A nanobody against a Peptoniphilaceae cupin domain

The nanobody covers a patch of strands and adjoining loops on a cupin domain from Peptoniphilaceae. This surface mixes nonpolar side chains with charged groups and exposed backbone.

Target sequence: MKYSVKDTSAKAHNIYESDNQVVTHLNLKAGESIPSHNSDMSVVVVIYEGEIIFTEENKDYTIKAGDIITLKPNLSHSLKALEDSKLMVIKSDLK

Starting nanobody sequence: QVQLVESGGGLVQPGRSLRLSCAASGYIIILNRAAWYRQAPGKQRELVASIGLLGRTKYADSVKGRFTISRDNGKNTVYLQMNSLKPEDTAVYYCNVSNKTYWGQGTQVTVSS

The predicted pose of the binder on its target:
Amino acid sequence: MKYSVKDTSAKAHNIYESDNQVVTHLNLKAGESIPSHNSDMSVVVVIYEGEIIFTEENKDYTIKAGDIITLKPNLSHSLKALEDSKLMVIKSDLK
Amino acid sequence: QVQLVESGGGLVQPGRSLRLSCAASGYIIILNRAAWYRQAPGKQRELVASIGLLGRTKYADSVKGRFTISRDNGKNTVYLQMNSLKPEDTAVYYCNVSNKTYWGQGTQVTVSS
């Protein structure tokens, strides 16, 4: 099945949900951030436009198109957009 | 900045129902687990219910079958439906997101004859 981004004005919206996965689109303007939080699911972040600082616990990663971040469950993380940025956040319950 | 605002508390008779709401701003509730905690006078704050990203719920034994946690991602709001209320449910109820990281100020629920 094909799923597409539909609400480009929303900071966040889910484009896919199943029993064990959620895909969330994030649309961040330059200077916007997602405050520190954690997830009980495995996380993959795929940026396809712009540039962000991704912070995991005590380490920063600057990422842009072509980069991904992976997180094991329960690690605290935050994001800050250095420029207008668009990304997919895939959360999975991997057993 | 993250703000959680609880509403829907009040004074009710035993056996009645209340629905609590927690409206979030500055935080997107679909990004993490949400929960309701409560604290009665002189007691420790205790987990009442939680709801995970996949919609999986967990309840304290004392409220199973009577309380239901839910959320509306479009309204960025978390709910607690409290049915068959008992005097021992009397407490301040707190909304929590991101595993104890962000808290509301609480809403009082009093169940009294």

Every complex described here is a computed model, and every binding outcome is predicted from such models rather than measured. Residues are numbered sequentially along each chain, not by an antibody scheme. All changes are in the binder, whose three binding loops are CDR1, CDR2 and CDR3.

1. Tyr102Leu, in CDR3, comes out about level with the starting design in the prediction. The tyrosine hydrogen-bonds to the backbone of target Ser36, whereas leucine makes no lasting contact with the target. That bond appears dispensable in this setting, but the change brings no advantage and Tyr102 stays.

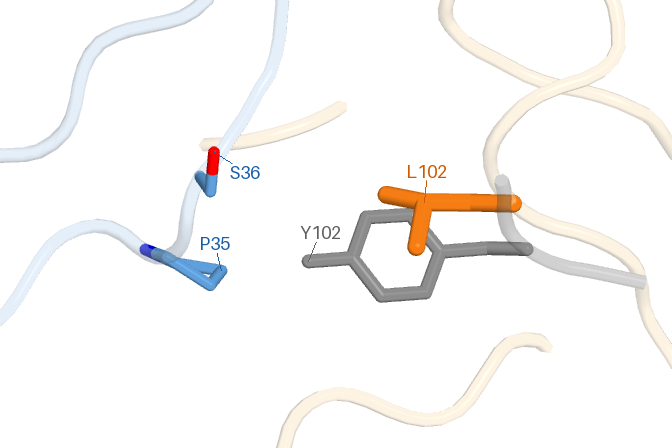
Tyr102Leu beside target Pro35 and Ser36, with the old side chain in gray, the new one in orange and target residues in blue. These views use one predicted model apiece and draw its polar contacts as dashes; a bond that most other predictions lack is treated as absent in the text.

2. Leu53Trp, in CDR2, is disfavored by the calculation. Leucine rests against target Met41 and Lys91. With tryptophan the complex cannot be modeled reliably, so there are no new contacts to read. The indole may be too bulky for this site.

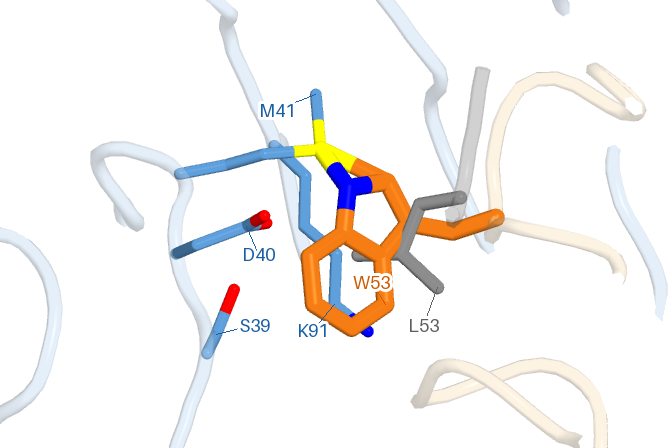
Leu53Trp with target Ser39, Asp40, Met41 and Lys91.

3. Asn32Arg, in CDR1, comes out behind the starting design. Asparagine hydrogen-bonds to the backbone of target Asn38, while the arginine mutant has no well-defined placement on the target. A long, charged side chain is plausibly hard to accommodate so close to the target's backbone.

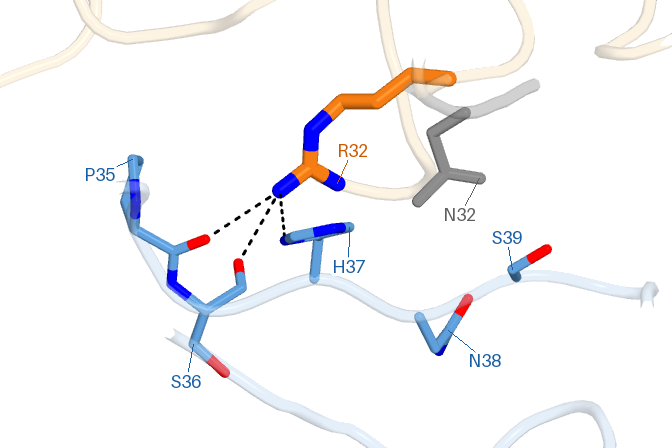
Asn32Arg alongside the target stretch from Pro35 to Ser39.

4. Leu53Glu comes out ahead in the prediction and becomes the best design so far. Glutamate keeps the leucine's contacts with target Met41 and Lys91, and adds a hydrogen bond to Ser39 and a salt bridge to Lys91. Next door, binder Leu54 now reaches target Val22. The likely advantage is that glutamate's methylene groups still supply packing while its carboxylate meets polar partners that leucine cannot use.

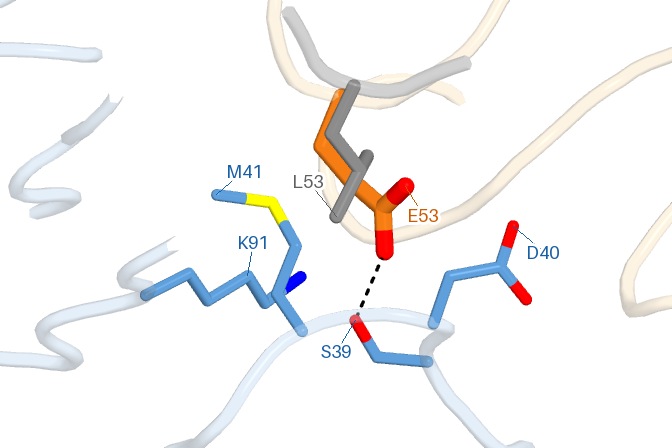
Leu53Glu with target Ser39, Asp40, Met41 and Lys91.

5. Leu54Ile, in CDR2, leaves the prediction essentially unchanged and is not kept. Both isomers lie against target Asn20, Gln21, Val22 and Met41, which suggests that this patch is indifferent to where the side chain branches.

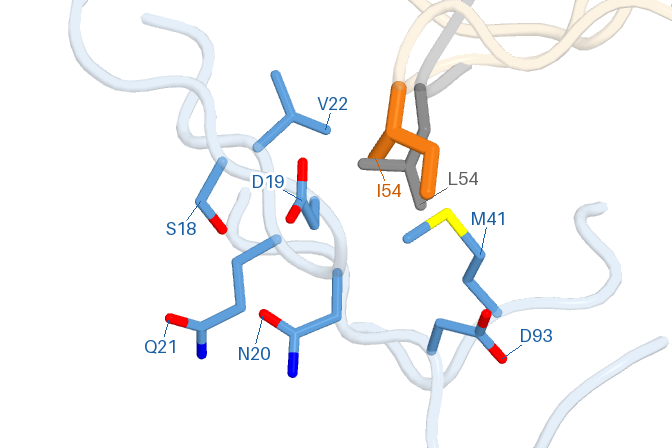
Leu54Ile near target Ser18 through Val22, Met41 and Asp93.

6. Ser98Arg, in CDR3, falls behind the best design so far. Serine sits against target His37 and hydrogen-bonds to the backbone of Asn38. The arginine mutant yields no trustworthy arrangement of the two proteins, perhaps because so long a side chain cannot fit where serine does.

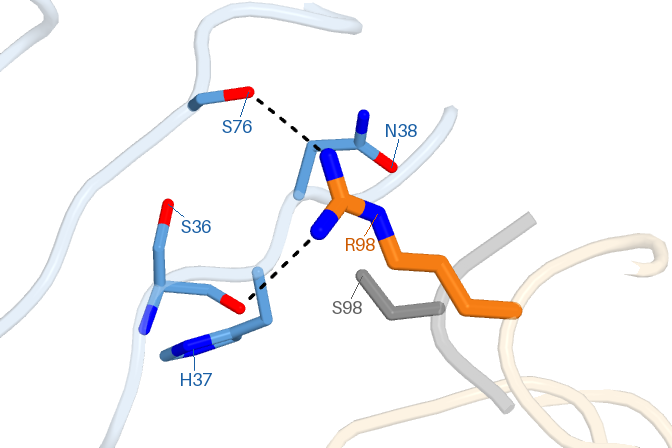
Ser98Arg with target Ser36, His37, Asn38 and Ser76.

7. Glu53Thr is disfavored. It removes the glutamate that bonds to target Ser39, touches Met41 and pairs with Lys91, and the resulting model is too uncertain to show what replaces those contacts. Threonine is shorter and uncharged, so it probably cannot serve the same partners.

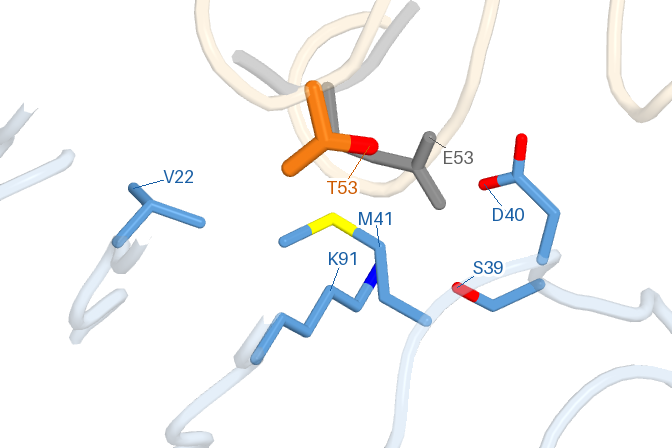
Glu53Thr among target Val22, Ser39, Asp40, Met41 and Lys91.

8. With Ser98His, the design comes out behind in the prediction. Histidine preserves both the contact with target His37 and the hydrogen bond to the Asn38 backbone. The losses are in CDR1, where binder Ile30 leaves target Asn14 and binder Asn32 leaves target His37. The larger ring may nudge that loop out of position.

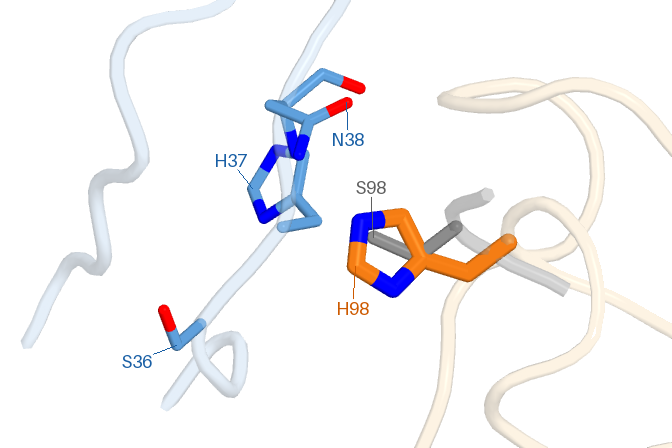
Ser98His beside target Ser36, His37 and Asn38.

9. Asn32His + Arg56Ser is disfavored by the calculation. His32 still touches target His37 but lacks the hydrogen bond to the Asn38 backbone. In CDR2, Ser56 has no persistent partner, whereas arginine bonds to the backbone of target Asp19 and forms a salt bridge with Asp93. Binder Leu31 also loses target Ile34, while binder Glu53 gains packing against target Ser39. Both changes remove polar interactions, and the cost cannot be assigned to either alone.

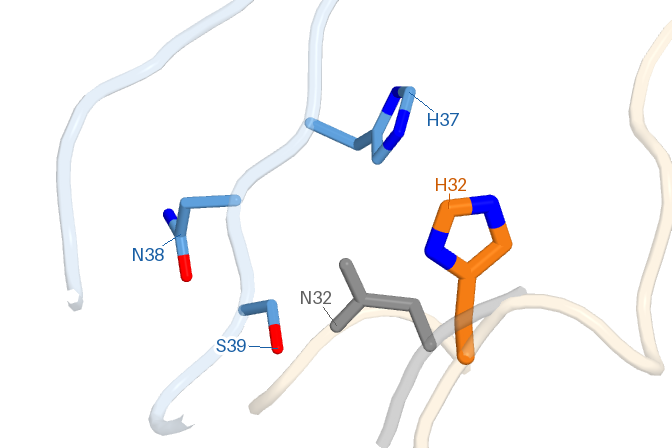
Asn32His with target His37, Asn38 and Ser39.

10. Ile28Met + Leu54Ile is favored, and both changes join Glu53 in the best design so far. Met28, in CDR1, covers target Lys11, Ala12 and Ile34 just as isoleucine does, and Ile54 keeps the leucine's partners. Elsewhere, binder Leu31 gains contact with target His37 and binder Arg33 forms a salt bridge with target Asp40, while Glu53 loses its bridge to target Lys91. Since Leu54Ile alone makes little difference, the gain probably comes from Met28 or from the pairing. The contacts at the two changed positions do not explain it.

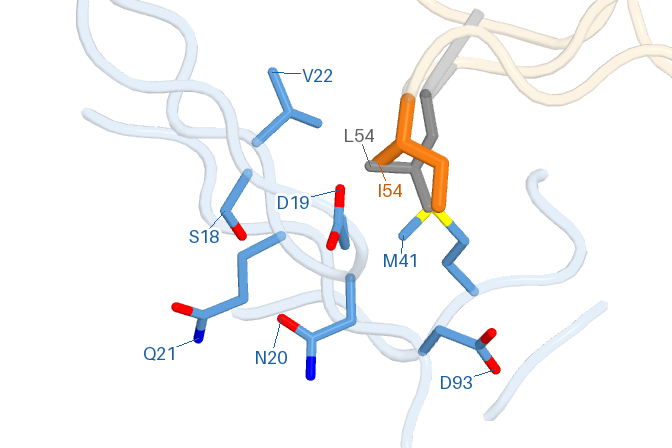
Leu54Ile with target Ser18 through Val22, Met41 and Asp93.

11. Glu53Asn comes out behind this new best design. Glutamate, although near the like charge of target Asp40, bonds to Ser39 and lies against Met41 and Lys91. Asparagine trades these for a contact with target Val22, and binder Asn32 loses target His37. Binder Ile54 picks up target Asp19, and binder Asn99 gains hydrogen bonds to target Asn38 and Asn74, but these additions apparently do not compensate.

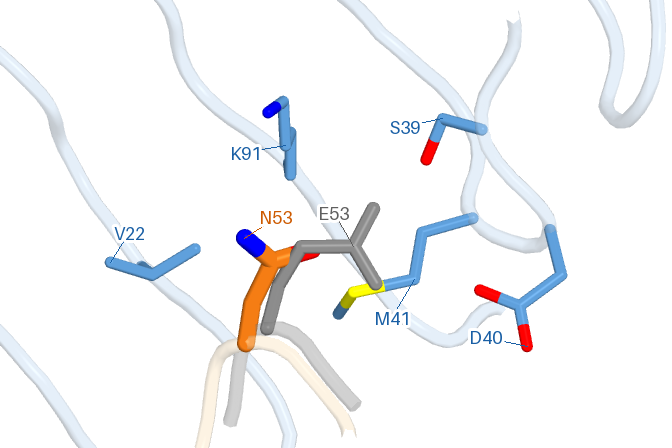
Glu53Asn among target Val22, Ser39, Asp40, Met41 and Lys91.

12. Tyr102Thr is disfavored by the calculation. Threonine gives up the hydrogen bond to the target Ser36 backbone and finds no stable substitute. Binder Val2 loses target Pro35, binder Asn32 loses its bond to the target Asn38 backbone, and binder Leu31 shifts from target His37 to Thr24 and Leu26. Binder Tyr27 gains target Pro35. Leucine at 102 also lacks the Ser36 bond yet is tolerated in the starting design, so the cost here may reflect lost bulk and the wider rearrangement, or the different background.

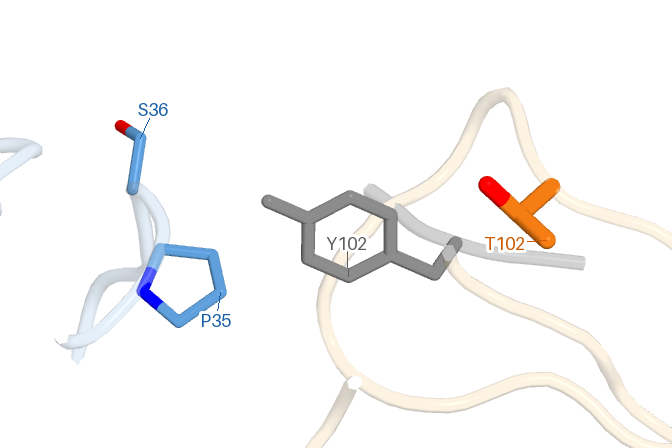
Tyr102Thr beside target Pro35 and Ser36.

13. Glu53Pro trails the best design so far in the prediction. Proline retains contact with target Met41 and Lys91, but its side chain cannot hydrogen-bond to Ser39. Binder Leu31, Asn32 and Ser98 all lose contact with target His37 as well. Nonpolar contact alone seems to serve position 53 less well, and the rigid ring may also alter how the binder sits.

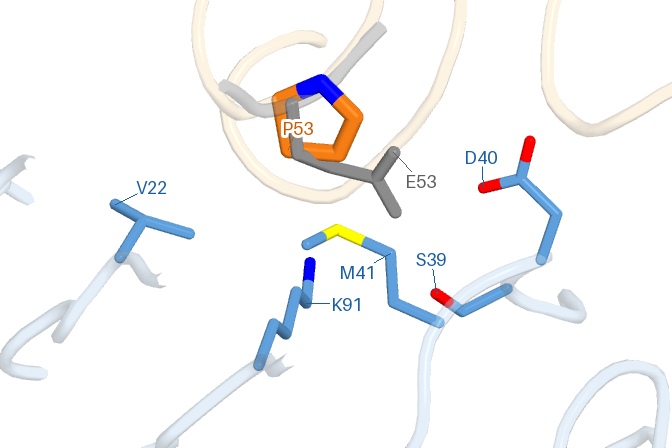
Glu53Pro among target Val22, Ser39, Asp40, Met41 and Lys91.

14. Asn32Ser comes out far ahead in the prediction and is carried forward. Asparagine leans on target His37 and bonds to the Asn38 backbone, whereas serine only grazes Asn38 and Lys91. The gains appear at other positions: binder Glu53 recovers its salt bridge with target Lys91, and binder Ser98 adds a hydrogen bond to target Asn38. A smaller residue at 32 may let these neighbors settle against the target, a reading consistent with the setbacks of the mutants carrying arginine or histidine here.

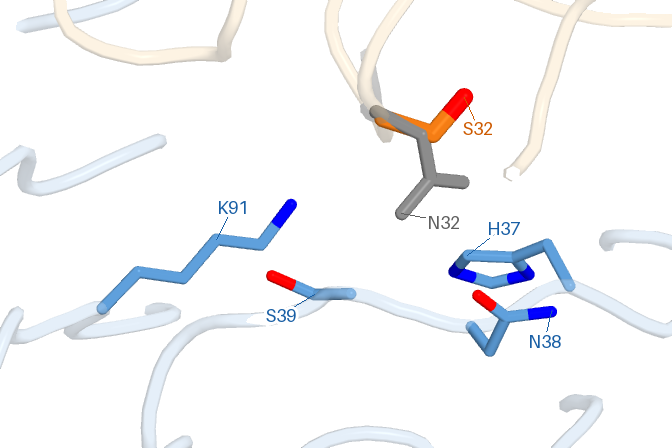
Asn32Ser with target His37, Asn38, Ser39 and Lys91.

15. Arg33Tyr, in CDR1, is disfavored. The salt bridge with target Asp40 disappears, and tyrosine makes no sustained contact. Binder Ser98 also loses part of its hydrogen bonding to target Asn38. New contacts from binder Tyr27 to target Pro35 and binder Leu31 to target Ile34 do not seem to offset this, suggesting that a positive charge opposite Asp40 is useful.

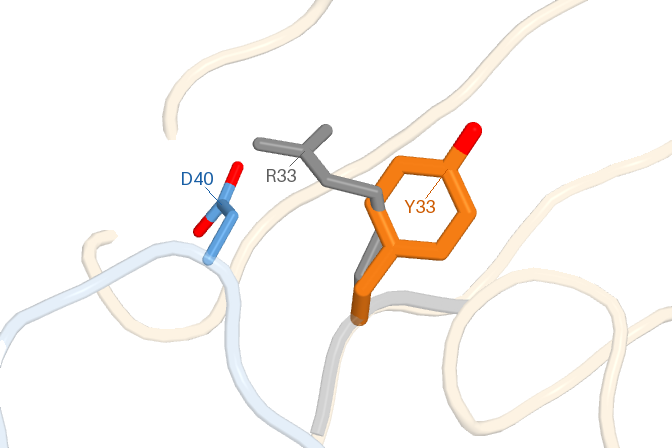
Arg33Tyr near target Asp40.

16. Ser98Thr comes out behind in the prediction. Threonine keeps the contact with target His37 and the bond to the Asn38 backbone, but lacks the serine's other hydrogen bonds to that residue. Binder Arg33 loses its salt bridge with target Asp40, while binder Tyr27 and Leu31 gain target Pro35 and Ile34, respectively. Even an added methyl group appears to disturb this close fit.

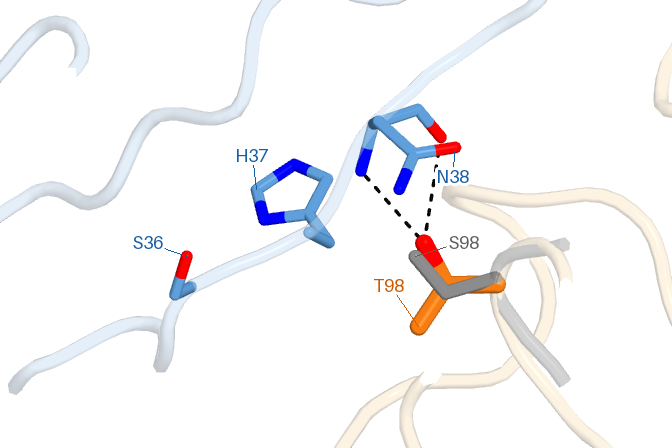
Ser98Thr beside target Ser36, His37 and Asn38.

The best design overall is mutant 14, which carries Ile28Met + Asn32Ser + Leu53Glu + Leu54Ile. It comes out far ahead of the starting nanobody in the prediction, and its interface is modeled with confidence.

Final sequence: QVQLVESGGGLVQPGRSLRLSCAASGYMIILSRAAWYRQAPGKQRELVASIGEIGRTKYADSVKGRFTISRDNGKNTVYLQMNSLKPEDTAVYYCNVSNKTYWGQGTQVTVSS

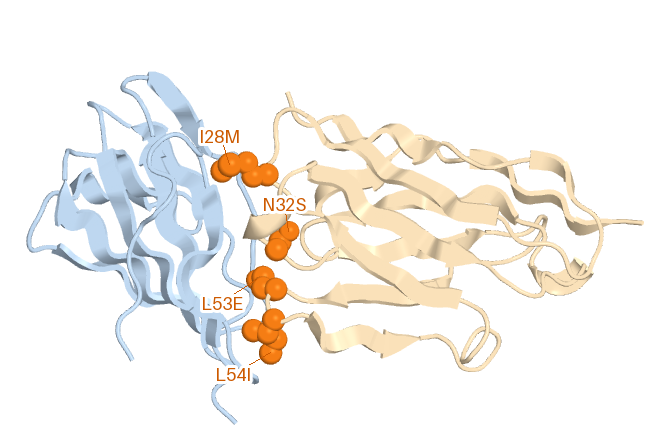
The whole final complex, with the target in pale blue, the binder in pale orange and the side chains that differ from the start as orange spheres.

The predictions favor a binder that fits closely against the target loop from Pro35 to Met41 and complements the charges around it. Serine is preferred at binder positions 32 and 98: Ser98 hydrogen-bonds to target Asn38, while Ser32 seems to help by leaving room. Glutamate is the best residue tried at 53, where it reaches target Ser39, Met41 and Lys91. Arginine is favored at 33, opposite target Asp40. Binder Arg56 pairs similarly with target Asp93, though its contribution is not tested separately.

Nonpolar side chains complete the modeled interface. Binder Met28 covers target Lys11, Ala12 and Ile34 and is favored together with Ile54, although leucine and isoleucine at 54 fare alike when compared directly. At 102, tyrosine is preferred to threonine, and leucine is tolerated in the starting design.

The calculations argue against side chains larger than serine at 32 or 98, against replacing Glu53 with the neutral residues tried, and against giving up Arg33. They also favor judging each change across the whole interface, since a residue that makes fewer contacts itself can leave its neighbors better placed.